The target is a pyridoxamine 5'-phosphate oxidase N-terminal domain-containing protein from Actinomycetota.

Target sequence: MTSTDHPTIPIPTDIRALLDAPNYVHLSTLRADGSPRNQVVWVGLEGDHVLVCTADWSWKAKDMRRDPRVGLSVVDMADPYRMATLKGRVVEKRRDKDCRYMDPISVKYTNLSFPSRGPDRICFVIAIERAVQHTLGFVHNPS

Starting nanobody, numbered sequentially: DVQLVESGGGLVQPGGSLRLSCAASESLEDILVMAWYRQGPGEQRELVAVIELGGTTTYADSVKGRFTISRDNAKNMVYLLMSNLRPEDTAVYYCNRYGLGPWGQGTQVTVSS

In silico complex, binder last:
Amino acid sequence: MTSTDHPTIPIPTDIRALLDAPNYVHLSTLRADGSPRNQVVWVGLEGDHVLVCTADWSWKAKDMRRDPRVGLSVVDMADPYRMATLKGRVVEKRRDKDCRYMDPISVKYTNLSFPSRGPDRICFVIAIERAVQHTLGFVHNPS
Amino acid sequence: DVQLVESGGGLVQPGGSLRLSCAASESLEDILVMAWYRQGPGEQRELVAVIELGGTTTYADSVKGRFTISRDNAKNMVYLLMSNLRPEDTAVYYCNRYGLGPWGQGTQVTVSS
């Protein structure tokens, strides 16, 4: 019997590289009835935590405020057979009125600061509980 | 900058009880997951109990049925009620935002006959 049955983990180096690069991330959240919702998001990293910054009125924000359990998946845009899946848990909600957290994320994806500001801007801090990287042997060559 | 201050530790006999307290410097309503950890001499810090904002709790197998985590969001407090204490429960106990630093000083619990 171990006392660490539900530990958070450091993000593995190869998965950190996928999340640190400007790949789109698929975020799974839980609706009030427990059914899944999926949305494509930008992410940032703060240590071994993933940041998702969004409007407080969005569906994903409502889900995460109610139930902290989330899933993440990412595919490398340069090699779509290089991918990762993660299990996480939202540990904190932060105000981001001035886009302190969103601006570095926006710059990562677009080389521009985020165009929208105000009290509706928030960020969720996600601890990672499990992460698995996959690289498949296919060559992506669609006709 | 959330500061967390643990208190309520002490020396107790096997079979005894203690209630640990954790005071947060900011509102717990934005902290969706709070947890208690413990660290025995020469050991790694280990997760003991978790409580989510909505009240869902999870316990390490070694303490299940003996420990109860609770939170009082109005008072910005998290508690750990420890019952039927055993010598192996001896450790420094910490509360934390599910591993999101910083860590407090902790509170010592010693179970000795």
């Amino acid at each position: 019997m171990t006392s660490t049955d539900h530990p958070t983990i450091p993000i593995p180096t190869d998965i950190r590289a996928l999340l640190d690069a400007p790949n789109y991330v698929h975020l799974s959240t839980l609706r009030a009835d427990g059914s899944p919702r999926n949305q494509v998001v930008w992410v940032g990293l703060e240590g071994d935590h993933v940041l998702v910054c969004t409007a407080d009125w969005s569906w994903k924000a409502k889900d995460m405020r109610r139930d902290p359990r989330v899933g993440l998946s990412v595919v490398d845009m340069a090699d779509p057979y290089r991918m990762a899946t993660l299990k996480g848990r939202v540990v904190e909600k932060r105000r981001d009125k001035d886009c302190r957290y969103m601006d570095p994320i926006s710059v990562k994806y677009t080389n521009l600061s985020f165009p929208s500001r105000g009290p509706d801007r928030i960020c969720f801090v996600i601890a990672i509980e499990r992460a698995v990287q996959h690289t498949l042997g296919f060559v992506h060559n669609p006709s | 900058d959330v500061q967390l201050v643990e208190s309520g530790g002490g020396l107790v006999q096997p079979g005894g009880s203690l209630r640990l307290s954790c005071a947060a410097s900011e509102s717990l309503e934005d902290i969706l997951v709070m947890a208690w950890y413990r660290q025995g001499p020469g050991e790694q810090r280990e997760l003991v109990a978790v409580i989510e904002l909505g009240g869902t709790t999870t316990y390490a197998d070694s303490v299940k049925g003996r420990f109860t985590i609770s939170r009082d969001n109005a008072k910005n407090m998290v508690y750990l009620l420890m019952s039927n204490l055993r010598p192996e429960d001896t450790a420094v106990y910490y509360c934390n935002r599910y591993g999101l630093g910083p860590w407090g000083q902790g509170t010592q619990v010693t179970v000795s006959s």

All structures and effects on binding here are computed, not measured.

What is the expected effect of L32I and V33T, both in the binder's CDR1?

Prediction: Enhanced binding. I32 keeps its backbone hydrogen bond to the target's V91 and trades contact with R65 for P68. Where V33 only packed against the target's P68 and R89, T33 hydrogen-bonds to the backbone of V90 and V91. Tighter pairing with this strand may explain the gain, though neither edit is tested alone. Both carry forward.

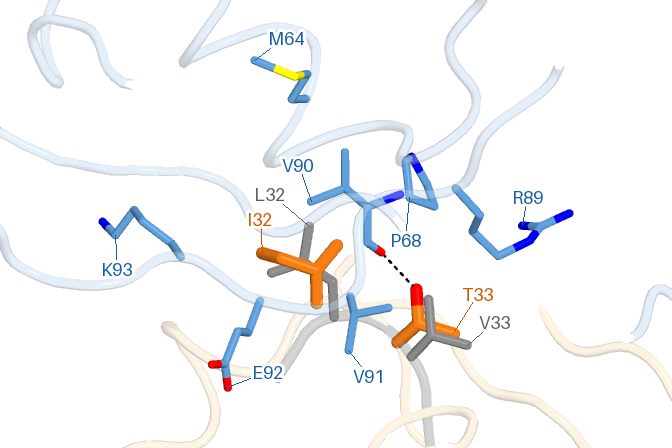
L32I and V33T near the target's P68, V90 and V91, with old side chains gray, new ones orange and target residues blue. The close-ups each come from a single predicted structure, whose polar contacts are dashed; the text goes by what most predictions agree on, which may be fewer bonds.

How do T58F in CDR2 and R97N in CDR3 rate?

Prediction: Harmful, most likely. Binder position 58 only grazes the target either way. R97 forms a salt bridge with the target's E92 that neutral asparagine cannot replace, making it the likelier source of the loss.

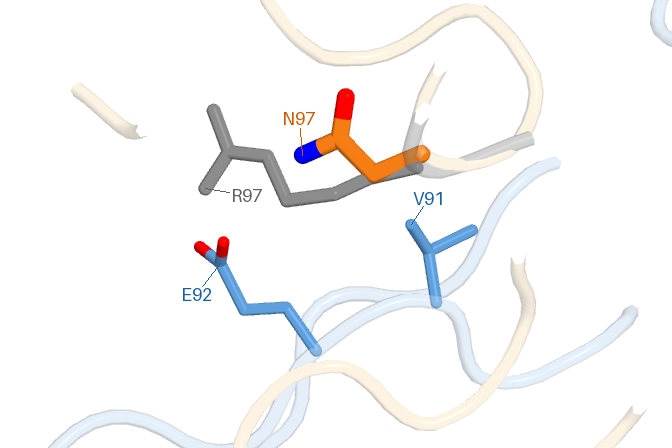
R97N beside the target's V91 and E92.

Do D30K and T33V, both in CDR1, leave the binder holding the target better or worse?

Prediction: Worse. D30 forms salt bridges with the target's K93 and R95, and lysine puts a positive charge in their place. Valine lacks threonine's hydroxyl and loses the hydrogen bond to the target's V90 backbone. Either could account for the decline.

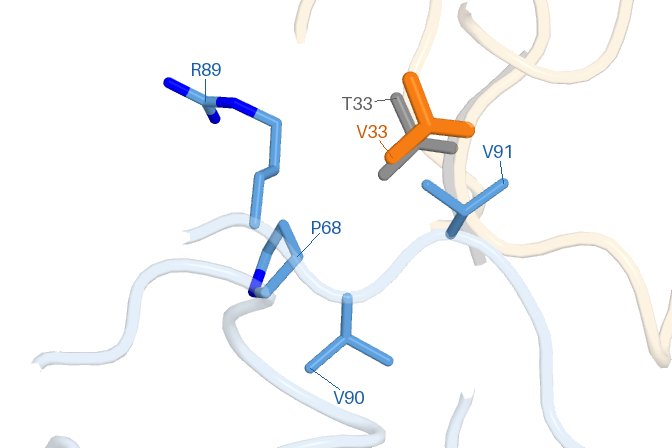
T33V near the target's P68, R89, V90 and V91.

What should Y98L, in CDR3, do to binding?

Prediction: Diminish it greatly. Y98 packs against the target's T8, R89 and V91 and hydrogen-bonds to E129. Leucine offers neither the broad ring nor the hydroxyl, and the binder no longer has a reliable placement.

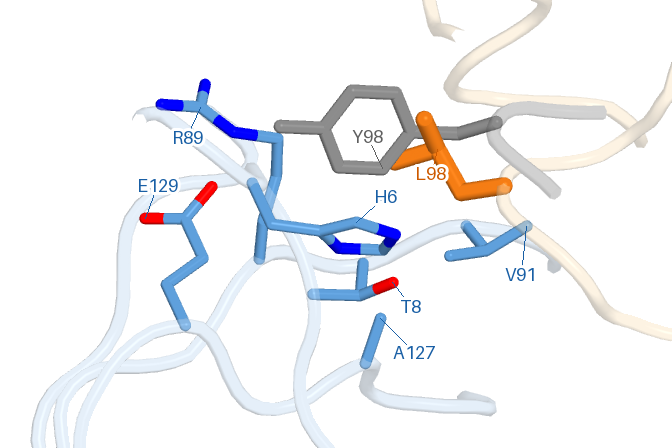
Y98L among the target's T8, R89, V91 and E129.

How does E52F, in CDR2, rate?

Prediction: Very harmful, most likely. E52 rests on the target's P68 and forms a salt bridge with R89, though it also lies near the like-charged D67. With phenylalanine, no convincing complex emerges. A bulky, nonpolar ring may be a poor match for these charged surroundings.

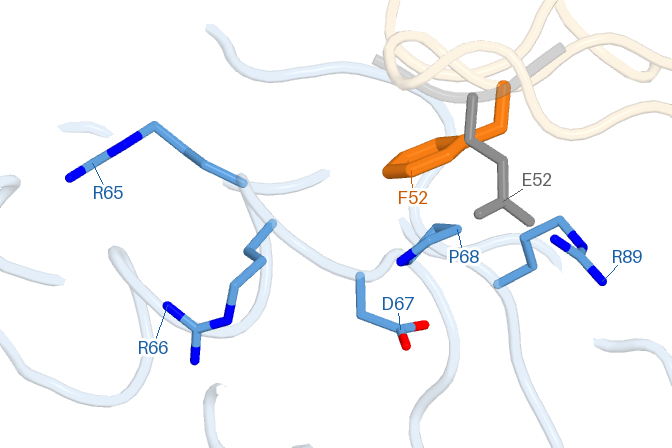
E52F near the target's D67, P68 and R89.

Is binding better or worse with D30W and R97T?

Prediction: Worse. W30 gives up aspartate's salt bridges but lies along the target's K93, R94 and R95, and the binder's E26 now pairs with R95. T97 touches the target's V91 but loses the bridge to E92. Both replacements of R97 accompany a decline, which suggests that bridge matters.

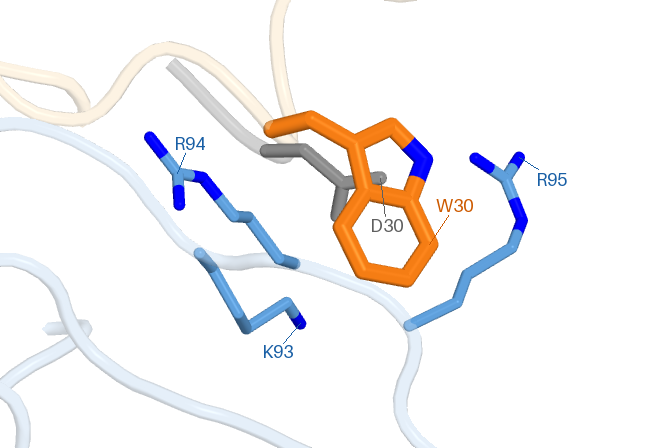
D30W beside the target's K93, R94 and R95.

What effect is expected from L100I, in CDR3?

Prediction: Diminished binding. L100 packs against the target's H49, V91 and E92, while isoleucine exchanges E92 for V125. The binder's D30 also loses its bridge to K93, and I32 its contact with P68. Leucine and isoleucine are equally large, so shape seems to count here.

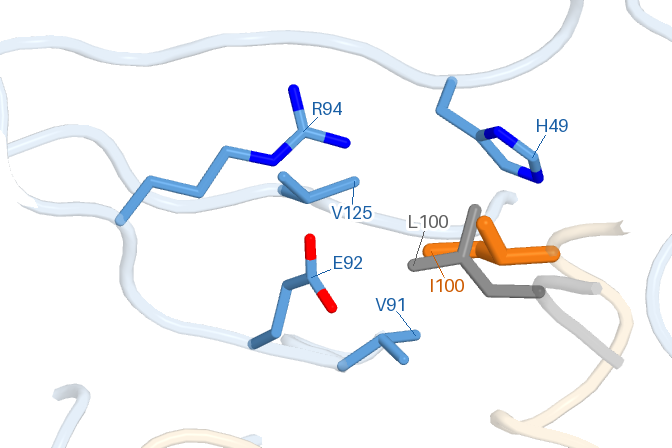
L100I among the target's H49, V91, E92 and V125.

How does E52L rate?

Prediction: Very harmful, most likely. Leucine cannot reproduce glutamate's salt bridge to the target's R89, and the binder cannot be placed with confidence. With the phenylalanine result, this suggests that greasy side chains do not suit binder position 52.

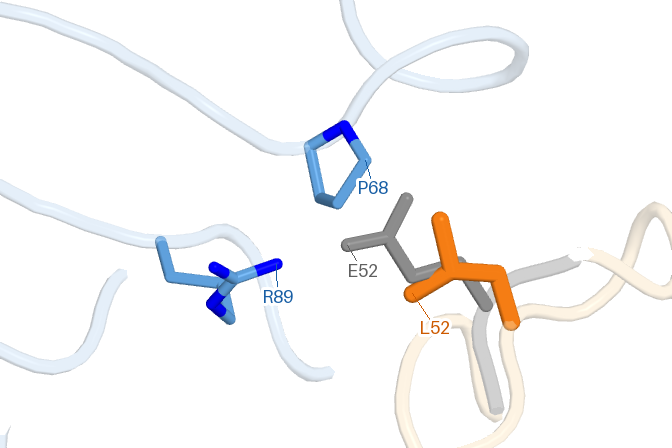
E52L near the target's P68 and R89.

With E52N and G54N, both in CDR2, does the binder fare better or worse than the best design so far?

Prediction: Neither; binding looks about equal. N52 stays on the target's P68, shedding both the R89 bridge and the like-charge clash with D67. Where G54 made no steady contact, N54 hydrogen-bonds to the backbone of the target's helical R66. Gains and losses may cancel, and the best design so far still carries only L32I and V33T.

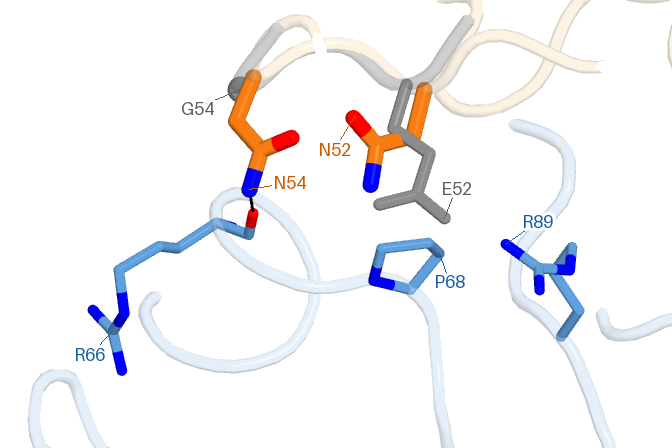
E52N and G54N near the target's R66, P68 and R89.

What should T33A do to binding?

Prediction: Diminish it sharply. T33 hydrogen-bonds to the backbone of the target's V90 and V91, and with alanine the binding arrangement becomes uncertain. Valine also lacks a hydroxyl yet still docks, so the branched shape probably matters too.

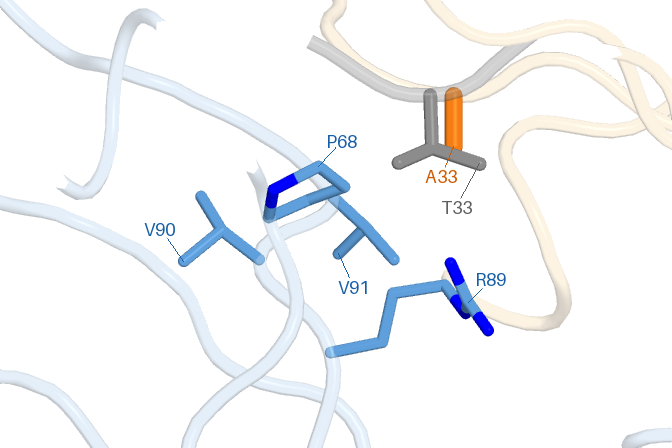
T33A beside the target's R89, V90 and V91.

How do L53F in CDR2 and Y98R in CDR3 rate?

Prediction: Very harmful, most likely, with no dependable complex. L53 only brushes the target's R65. Arginine at 98 removes the tyrosine's ring and would bring a positive charge near the target's R89. That makes it the stronger suspect, though the edits are not separated.

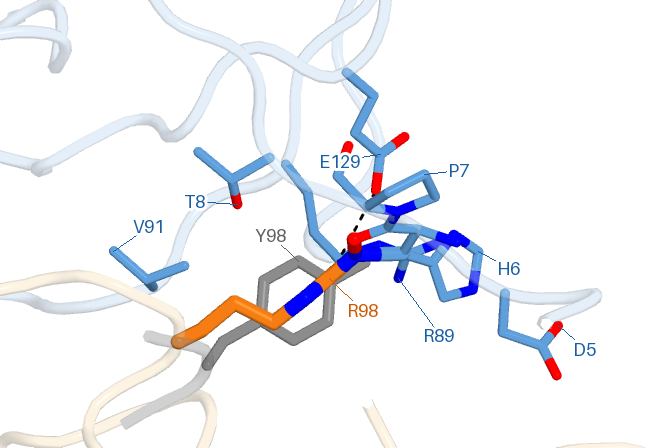
Y98R near the target's T8, R89, V91 and E129.

Is binding better or worse with Y98Q?

Prediction: Far worse, and the binder's position is unresolved. Glutamine could in principle hydrogen-bond to the target's E129, but it has no flat ring to lay against T8, R89 and V91. Polarity alone appears insufficient.

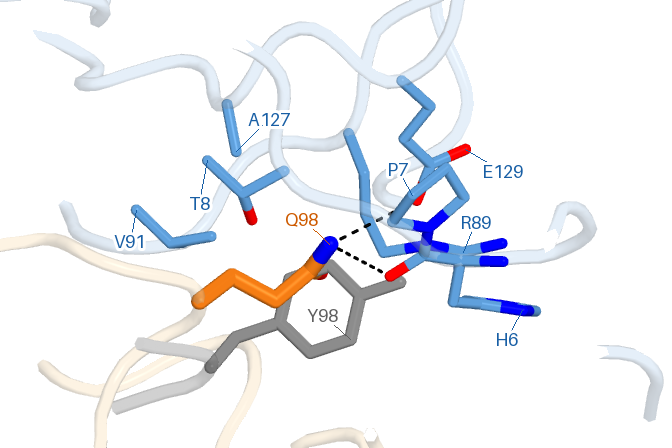
Y98Q among the target's T8, R89, V91 and E129.

What is the expected effect of Y98D and L100Q?

Prediction: Greatly diminished binding, with no trustworthy placement. Both CDR3 residues normally pack on the target's V91. A short acid and a polar amide would cover that hydrophobic side chain poorly, although replacing Y98 alone already causes large losses.

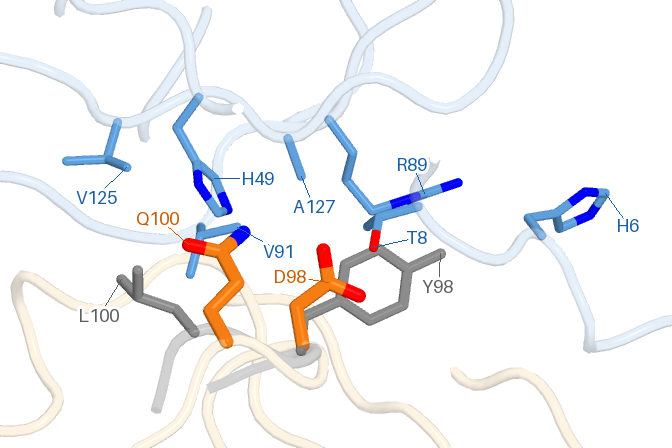
Y98D and L100Q, laid onto the earlier design's pose, near the target's H49, R89 and V91.

How do E52D and G54S rate?

Prediction: Beneficial, most likely. D52 keeps contact with the target's P68 but neither bridges to R89 nor crowds D67. S54 adds a hydrogen bond to the target's R66 backbone, and the binder's T33 now packs on R89. The R89 bridge thus looks dispensable in this combination. The asparagine pair makes the same contacts, so these do not explain why this pair does better. Both edits carry forward.

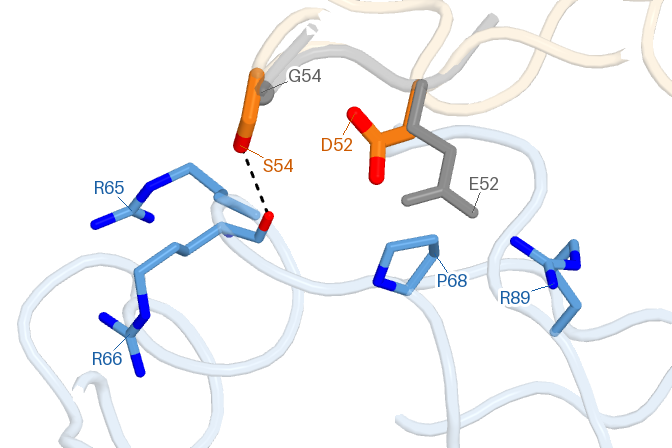
E52D and G54S near the target's R66, P68 and R89.

Do D30N and Y98L leave the binder better or worse off than the best design so far?

Prediction: Far worse. N30 keeps its backbone hydrogen bond to the target's K93 but loses the R95 salt bridge. L98 finds a place against the target's R89, V91 and A127, with a backbone hydrogen bond to H49, but lets go of P7, T8 and E129. Given the earlier Y98L result, the missing tyrosine is probably the main cost.

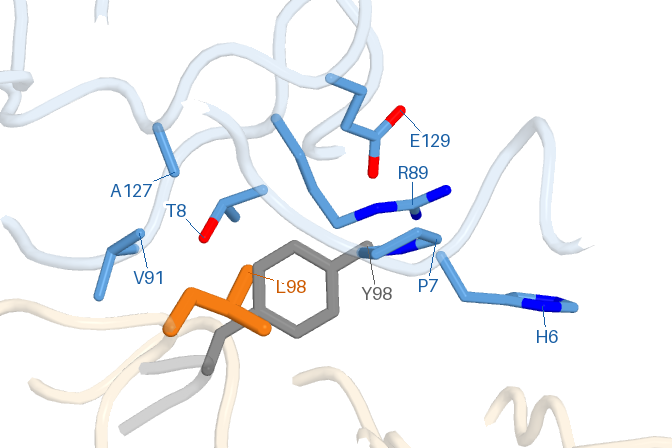
Y98L among the target's T8, R89, V91, A127 and E129.

What should D30W do on its own?

Prediction: Enhance binding. The backbone hydrogen bond to the target's K93 survives, and the R95 salt bridge gives way to packing along K93, R94 and R95. Their long side chains have hydrocarbon stems that can suit a broad ring. This points to R97T as the problem in the earlier pairing, although CDR2 has changed since. D30W carries forward.

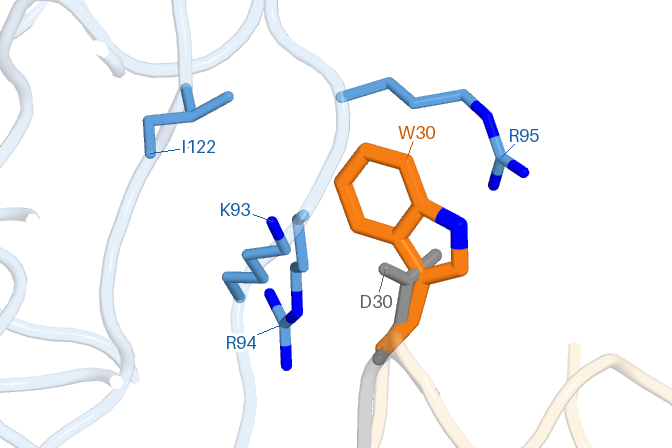
D30W beside the target's K93, R94, R95 and I122.

How does I31L, in CDR1, rate?

Prediction: Beneficial, most likely. Either side chain only skims the target's V91 and E92, so the benefit may be indirect, through the shape of the loop. The binder's E26 gains a salt bridge to the target's R95, W30 reaches I122, and R97 packs against E92. The edit is kept.

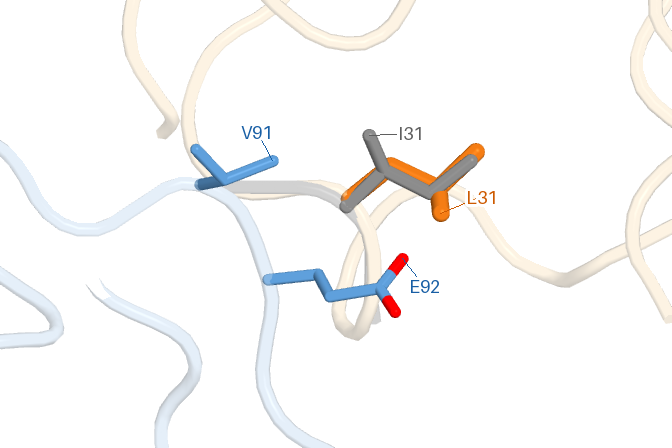
I31L near the target's V91 and E92.

The best design overall combines D30W, I31L, L32I, V33T, E52D and G54S. It is predicted to bind far better than the start, with a confidently modelled interface.

Final sequence: DVQLVESGGGLVQPGGSLRLSCAASESLEWLITMAWYRQGPGEQRELVAVIDLSGTTTYADSVKGRFTISRDNAKNMVYLLMSNLRPEDTAVYYCNRYGLGPWGQGTQVTVSS

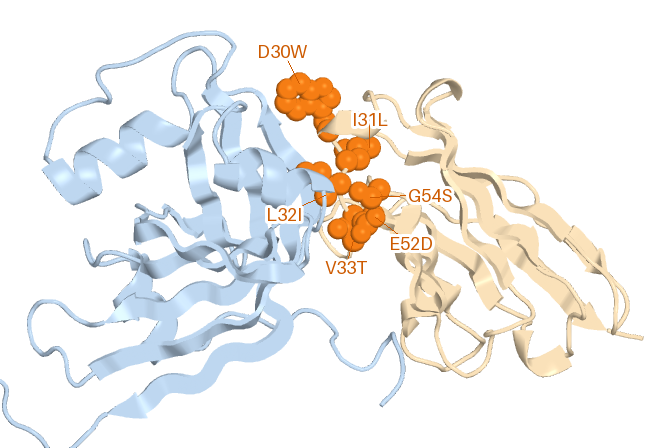
The final complex, with the target pale blue, the binder pale orange and side chains that differ from the start as orange spheres.

The predictions favor a binder that follows the target's strand from R89 to R95. In CDR1, that means backbone hydrogen bonds from positions 30, 32 and 33, with tryptophan at 30 for packing, leucine at 31, isoleucine at 32 and threonine at 33 for its branching and hydroxyl. The binder's E26 supplies an acid for the target's R95.

In CDR3, they favor tyrosine at 98 to cover the target's T8, R89 and V91 and reach E129, leucine at 100 against H49 and V91, and probably arginine at 97 opposite E92. In CDR2, they favor small polar residues, with aspartate at 52 on the target's P68 and serine at 54 bonded to the R66 backbone.

The clearest predicted losses come from replacing the binder's Y98, shrinking T33 to alanine or putting a large hydrophobic residue at 52. Isoleucine at 100 and the tested combinations that remove R97 are also best avoided.